# Reading a helical patch on a beta-lactamase, one round at a time

Let's begin with a tyrosine. It sits near the end of a helix in our target, a beta-lactamase from Campylobacteraceae, beside a stretch of greasy side chains bordered by charges. Facing it is a 90-residue minibinder. Every structure and binding outcome here is a computed prediction; none comes from an assay.

The target: MKKITKILVFSIPIFFLGCTAQNQGVKPSATTQSGKQDSQIVQKATTNLAQICDGLSIADCAYKGDKFYNQGDFRSAIYAYDTNCARQDVNSCLKMAKMFEKGEGVSVSKAAALDIYERACYSGNTPSCKDMQRLQK

The starting binder: MVEELRRRAKEAKERLGGSSEQLRKVYEYYVEVGPPPSPEYERNLRALAAILEHLASGGPMDERVERRLRQVAAAMLGAVASRRVREALA

Co-folded model of the target and the binder:
Amino acid sequence: MKKITKILVFSIPIFFLGCTAQNQGVKPSATTQSGKQDSQIVQKATTNLAQICDGLSIADCAYKGDKFYNQGDFRSAIYAYDTNCARQDVNSCLKMAKMFEKGEGVSVSKAAALDIYERACYSGNTPSCKDMQRLQK
Amino acid sequence: MVEELRRRAKEAKERLGGSSEQLRKVYEYYVEVGPPPSPEYERNLRALAAILEHLASGGPMDERVERRLRQVAAAMLGAVASRRVREALA
């Protein structure tokens, strides 16, 4: 049943014909002025991190989370992984557990990491059972 | 309704007796700890109660029951992990 989400993604782009016709007359691109600062500030100031993956598939949200993580933006990464984890993507849950172990975007918490590994193990993820045992030492 | 579902689950668990560590931990979360009420909590508690009743009546732990239990456990994982993140970011 998790694959149903991917099917819904195909139906959205087809029905936005009305929006494209209205936006064709607006030319914000190449309006001069380096917009680098403005776009970065706007993204930081206007982005609700809880909505960081709105409308994204699990795969696209995971990719976005990985990009933030690799850029060192751990706060944004953990919000993306949390969104996916809430959608039962176990890999994203495990990435958050590792971030708790290292204190990336959150303070170090062995207890939080263990709690996640434990429940992933009981949901059927065998590799996390080894991480659970490692942290219980 | 939640109280009735919890009572049903407790009675079935007692009749069943021994259970896997997976089932015991899922039961502990949904019945003993009791996360905040929500439609998702009620749906998963109802599923858990039905699983326990099926097993307590001698029903098999077949592929369908195992899949349902894994879904209930995955919802537990998601809820617990998200709570940990919110607490850490507060």

In the starting model, the binder's helix 2 leans on that tyrosine, target Y122, while its helix 4 runs along the neighboring surface. Each round, a script mutates the binder, and we compare the result with the baseline, the best design so far.

## 1. Y29F and S82L

The calculation strongly disfavors Y29F with S82L, and finds no reliable pose. Binder Y29, in helix 2, only grazes target R119, but S82, in helix 4, hydrogen-bonds to target D82. Leucine cannot make that bond, which may explain the loss, though both mutations remove a hydroxyl.

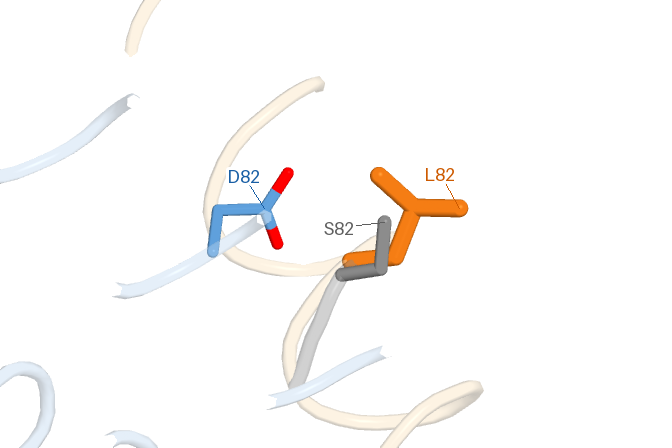
S82L near target D82, with the old side chain gray, the new one orange and target residues blue. Throughout, dashed lines are the polar contacts of just the one model drawn; the discussion ignores those that don't recur across predictions.

## 2. G59R and A74L

G59R with A74L ranks better and becomes the baseline. Binder position 59, in a loop, makes no lasting contact either way. In helix 4, alanine 74 touches target Q88, and leucine also reaches target S123. That extra coverage plausibly helps, though we cannot separate the mutations.

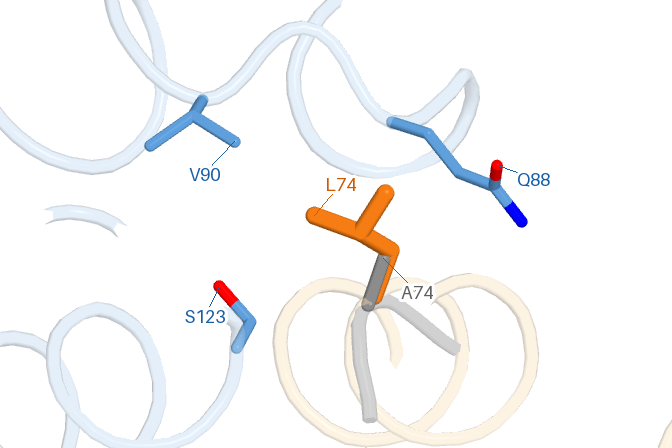
A74L with target Q88, V90 and S123.

## 3. L77H and A88V

L77H with A88V is predicted to impair binding severely. Binder L77, in helix 4, nestles among target V90, C93, I116, R119 and A120. Histidine hydrogen-bonds to the backbone there but gives up packing against V90 and I116, probably a poor trade in a greasy pocket. Farther along, valine 88 keeps target F100 but loses target V106.

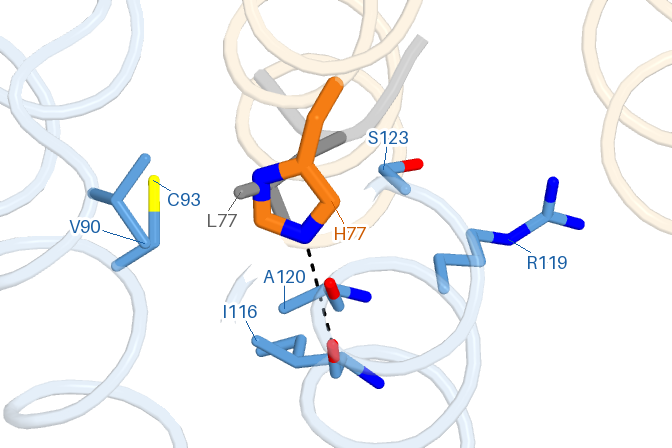
L77H among target V90, C93, I116, R119 and A120.

## 4. L77F and A81G

L77F with A81G ranks far worse, with no dependable pose. Phenylalanine brings more bulk to the pocket. One turn away, glycine removes the methyl group that binder A81 rests on target I116, and may loosen the helix. This round alone cannot tell us which matters.

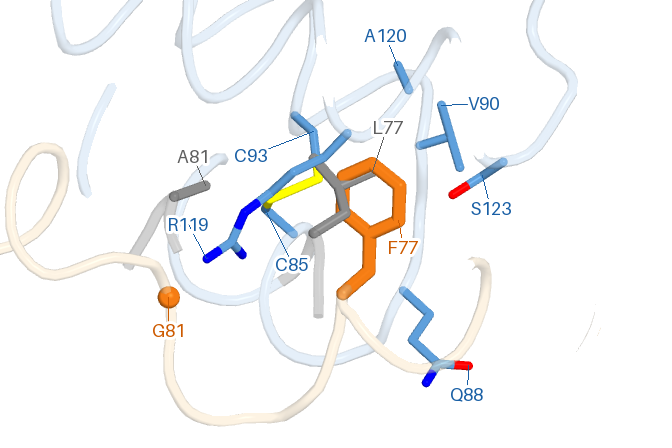
L77F and A81G near target C85, V90, C93 and A120.

## 5. L77N and A81S

L77N with A81S is heavily disfavored, and the model cannot place the binder convincingly. Both original side chains touch target I116. Making them polar probably means shedding water for too few hydrogen bonds in return.

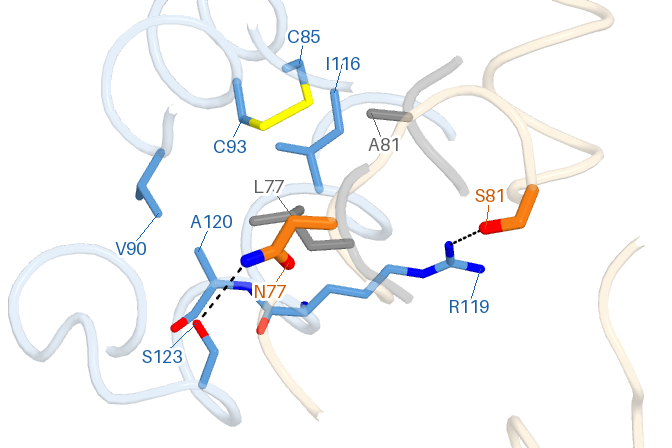
L77N and A81S near target V90, C93 and I116.

## 6. Y30F and G78I

The calculation favors Y30F with G78I, and both carry forward. Binder position 30, in helix 2, stays off the interface. Glycine 78 hardly reaches target C85 and A86, whereas isoleucine lies against both and against target Q88. Filling that space may outweigh the loss of binder S82's hydrogen bond, although Y30F could contribute through the fold.

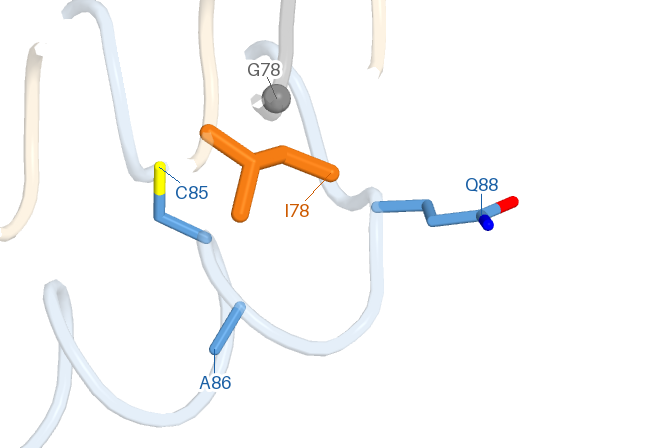
G78I with target C85, A86 and Q88.

## 7. E21R and R84K

E21R with R84K is predicted to improve binding, giving us a new baseline. In helix 2, arginine 21 largely lets go of target Y122. In helix 4, lysine 84 keeps the salt bridge to target D115 and the packing on target F100 and A112, and adds packing on D115 and I116. Binder S82 regains its bond to target D82, and binder R86 forms a salt bridge there. A snugger lysine may help, but the credit is shared.

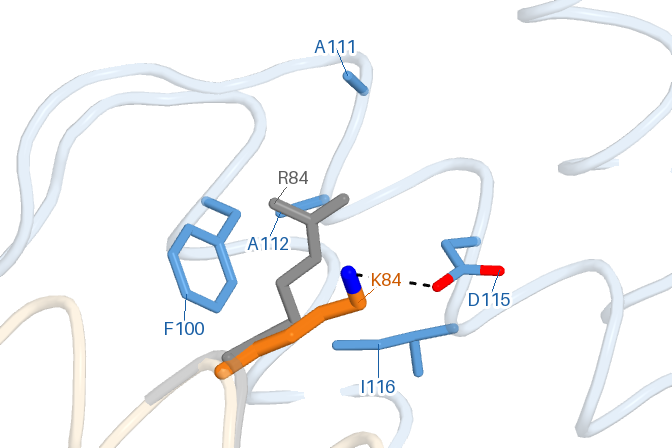
R84K with target F100, A112, D115 and I116.

## 8. K25E and R70L

K25E with R70L ranks much worse. Binder K25, in helix 2, pairs with target E118; glutamate turns that attraction into likely repulsion. At position 70, in helix 4, leucine only brushes target S123 and G124, where arginine sits closely. Either could hurt.

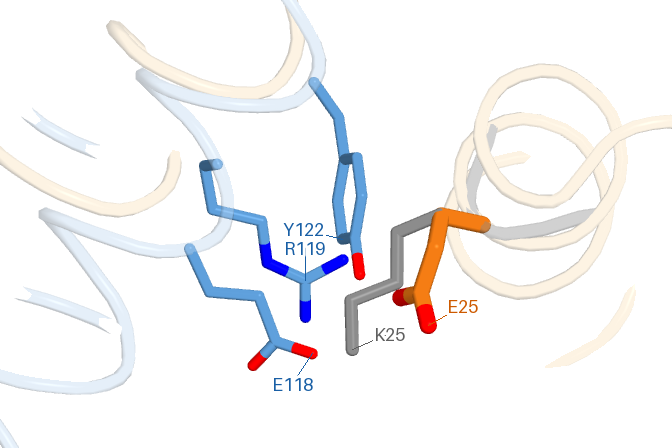
K25E near target E118, R119 and Y122, with the old binder overlaid on the new pose.

## 9. R21K and L77Q

R21K with L77Q is sharply disfavored, leaving no trustworthy pose. Binder position 21 keeps its charge and had little contact to lose. Suspicion therefore falls on glutamine's polar amide in leucine's pocket.

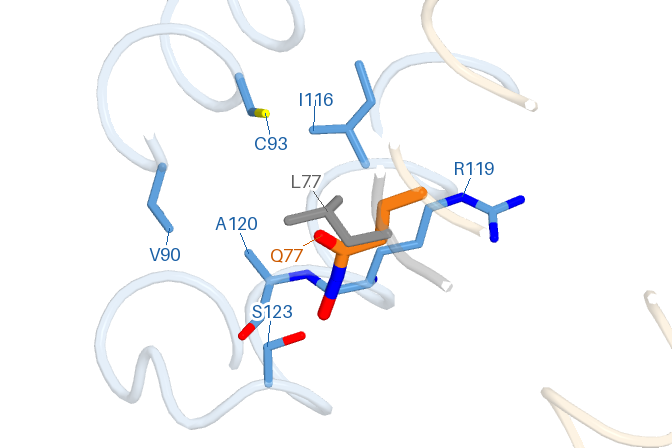
L77Q among target V90, C93, I116 and A120.

## 10. L74Y and L77H

For L74Y with L77H, the calculation predicts greatly impaired binding and settles on no pose. Tyrosine may crowd the spot beside target Q88. Histidine at binder position 77 has now accompanied a large loss with different partners, suggesting that its polar ring is a poor fit.

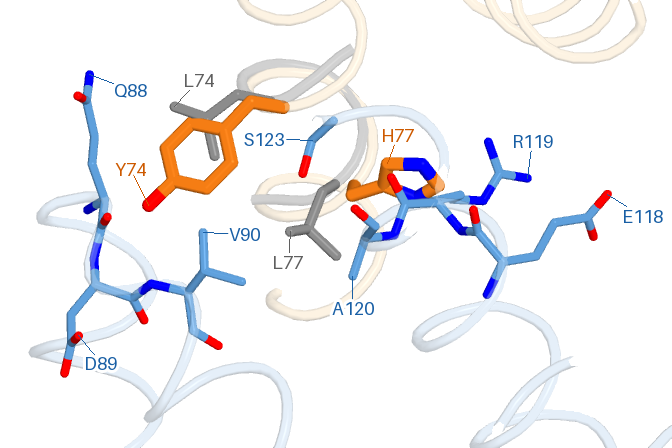
L77H and L74Y near target Q88, V90 and R119, with the variant overlaid on the earlier design's pose.

## 11. L74K and I78R

L74K with I78R ranks far below the baseline. Lysine 74 still lies against target Q88 and adds target S123. Arginine 78, however, keeps target A86 while losing C85 and Q88, and binder R86 loses its salt bridge. The long, charged arginine may sit badly here.

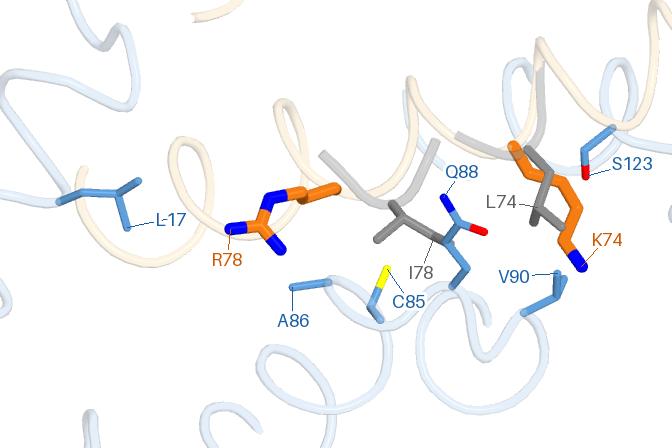
I78R and L74K near target C85, A86 and Q88, with the old binder overlaid on the new pose.

## 12. A73P and K84R

The calculation strongly disfavors A73P with K84R and offers no credible pose. Arginine 84 was compatible with the starting interface, so proline is the likelier cause. It can kink helix 4 just where binder A73 meets target Y122 and S123.

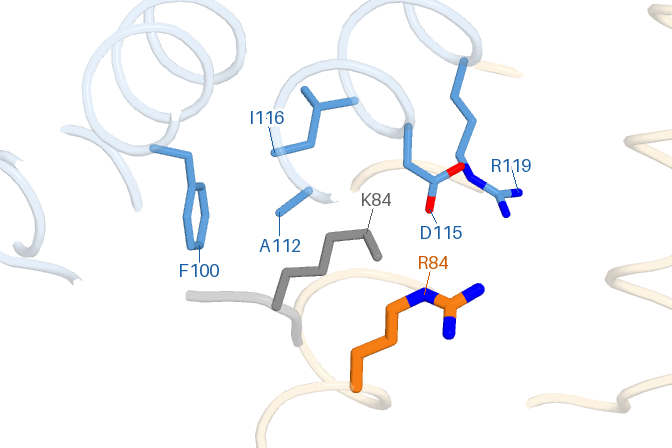
K84R near target F100, A112 and D115, with the variant overlaid on the earlier design's pose.

## 13. L77F and V80E

L77F with V80E ranks about level, so the baseline stays. Phenylalanine keeps leucine's pocket contacts and reaches target L94. Glutamate 80, like valine, leans on target R119, but brings a like charge near target D115. A gain and a cost may cancel. Since the pocket can take phenylalanine, A81G becomes the stronger suspect in round 4, though the baseline was different then.

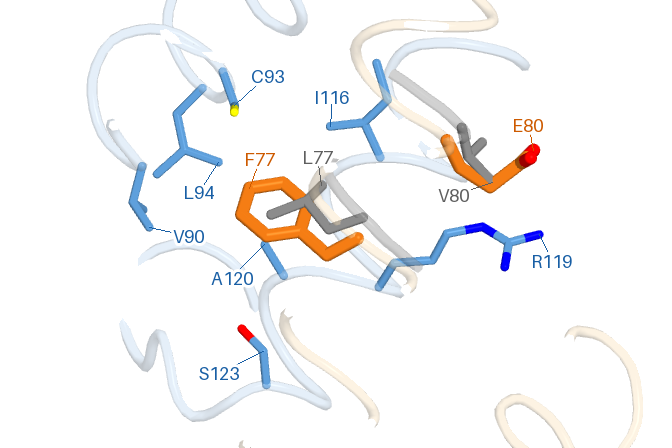
L77F and V80E near target V90, L94, I116 and R119.

## 14. L77Y and L89Y

L77Y with L89Y ranks far worse, and the pose becomes unreliable. Compared with phenylalanine, tyrosine 77 adds a hydroxyl that the pocket may not accommodate. Binder L89, at the tip of helix 4, rests on target R75, Y79 and V106, where a larger ring could also interfere.

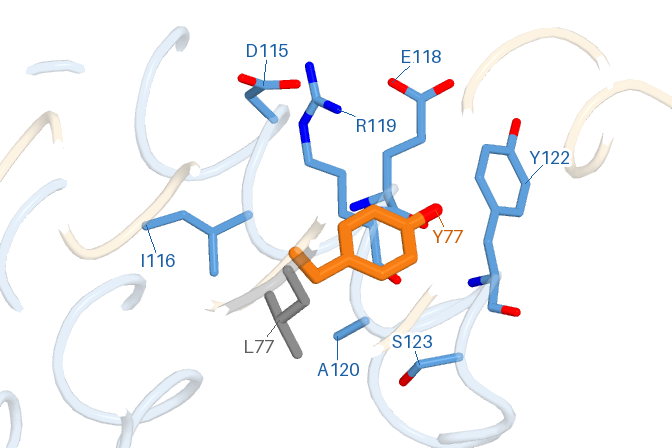
L77Y near target I116, R119 and A120, with the variant overlaid on the earlier design's pose.

## 15. L74K and I78S

L74K with I78S leaves predicted binding essentially unchanged, and we keep the baseline. Lysine 74 touches target Q88 and V90. Serine 78 stays against Q88 and hydrogen-bonds to the backbone of target C85, perhaps compensating for lost packing. Now recall round 11: it differs only at binder position 78, so arginine accounts for that gap.

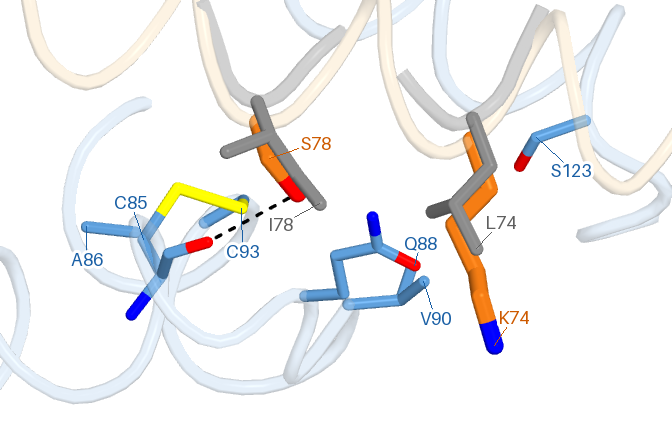
I78S and L74K with target C85, A86, Q88 and V90.

## 16. Y29R and L74V

Y29R with L74V is predicted to weaken binding greatly. Arginine 29 forms a salt bridge with target E118 and a backbone hydrogen bond to target R119, whose positive charge it also approaches. Meanwhile binder K25 loses E118, and binder Q22 stops packing on target Y122. Valine 74 trades target Q88 for V90. The new bridge seems merely to displace an existing one.

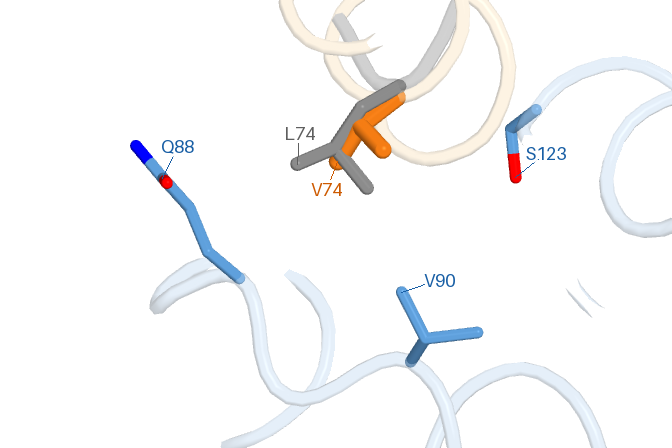
L74V with target Q88, V90 and S123.

## 17. K25F and L52I

K25F with L52I is heavily disfavored. Binder position 52, in helix 3, stays clear of the target, though it could affect the fold. Phenylalanine 25 lies against target E118, R119 and Y122 but cannot form a salt bridge. As in round 8, losing that bridge accompanies a steep drop.

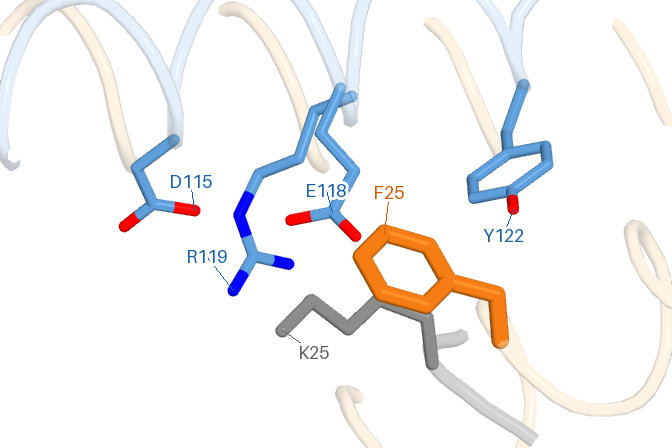
K25F with target E118, R119 and Y122.

## 18. S82T and A88N

S82T with A88N ranks worse. Threonine 82 touches target D82, C85 and A86, but without serine's hydrogen bond. Asparagine 88 keeps target F100 and V106 and bonds to the backbone of target S107. Binder L74 and I78 each lose some packing, so the extra bulk may unseat the helix.

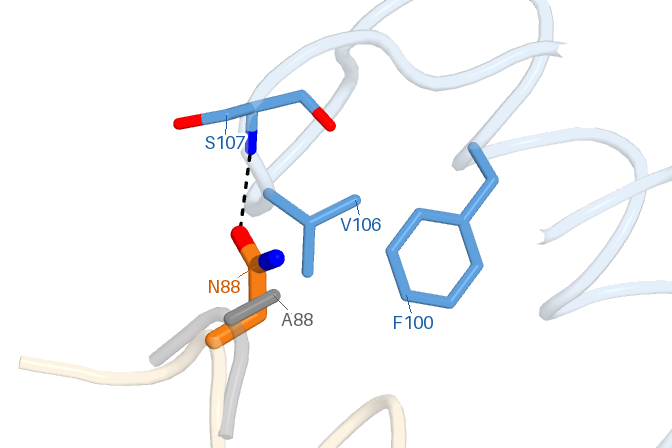
A88N near target F100, V106 and S107, with the old binder overlaid on the new pose.

## 19. L74H and K84D

L74H with K84D is predicted to impair binding substantially. Histidine 74 keeps the contact with target Q88. Aspartate 84 still touches target F100 and A112, but loses I116 and puts a negative charge beside target D115. That reversal is the likelier explanation.

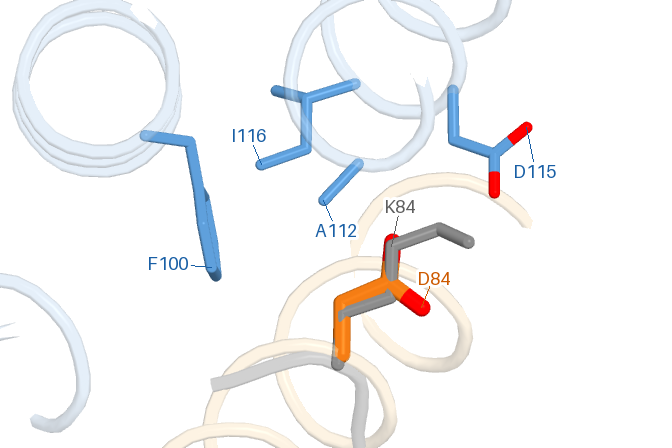
K84D with target F100, A112, D115 and I116.

## What this target wants

The best design overall comes from round 7. It carries E21R, Y30F, G59R, A74L, G78I and R84K, ranks far better than the start, and has a confidently predicted interface.

The final binder: MVEELRRRAKEAKERLGGSSRQLRKVYEYFVEVGPPPSPEYERNLRALAAILEHLASGRPMDERVERRLRQVALAMLIAVASRKVREALA

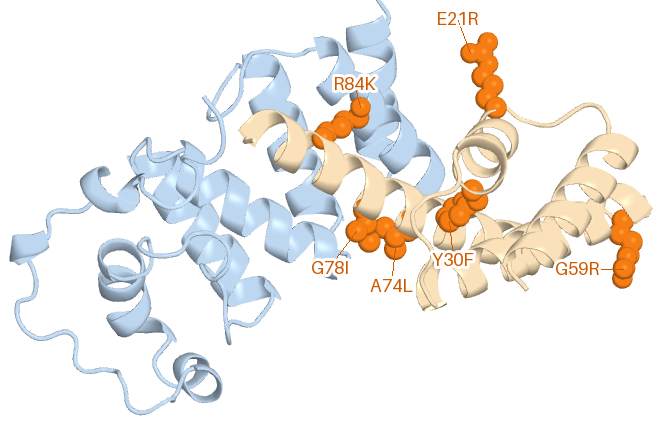
The final complex, target pale blue and binder pale orange, with side chains that differ from the start as orange spheres.

So what do we take home, remembering that mutations always came in pairs? The predictions favor an intact helix 4 with a nonpolar center. Binder L77 fills the pocket around target V90, C93, I116 and A120, and phenylalanine is tolerated there. Small A81 sits alongside, while V85, A88 and L89 extend the greasy face across target M96, F100 and V106. Leucine at binder position 74 and isoleucine at 78 cover target Q88, though lysine and serine together rank similarly.

Around that center, the predictions favor positive partners for the target's acids: binder K25 for E118, K84 for D115, and R86, with S82's hydroxyl, for D82. Binder Q22, K25 and A73 gather around the tyrosine we began with, and R70 covers the adjacent target S123 and G124.

On the binder, the predictions argue against polar side chains at 77, arginine at 78, acids at 25 or 84, and proline or glycine at 73 or 81, respectively. More tentatively, they favor keeping 82 and 88 small.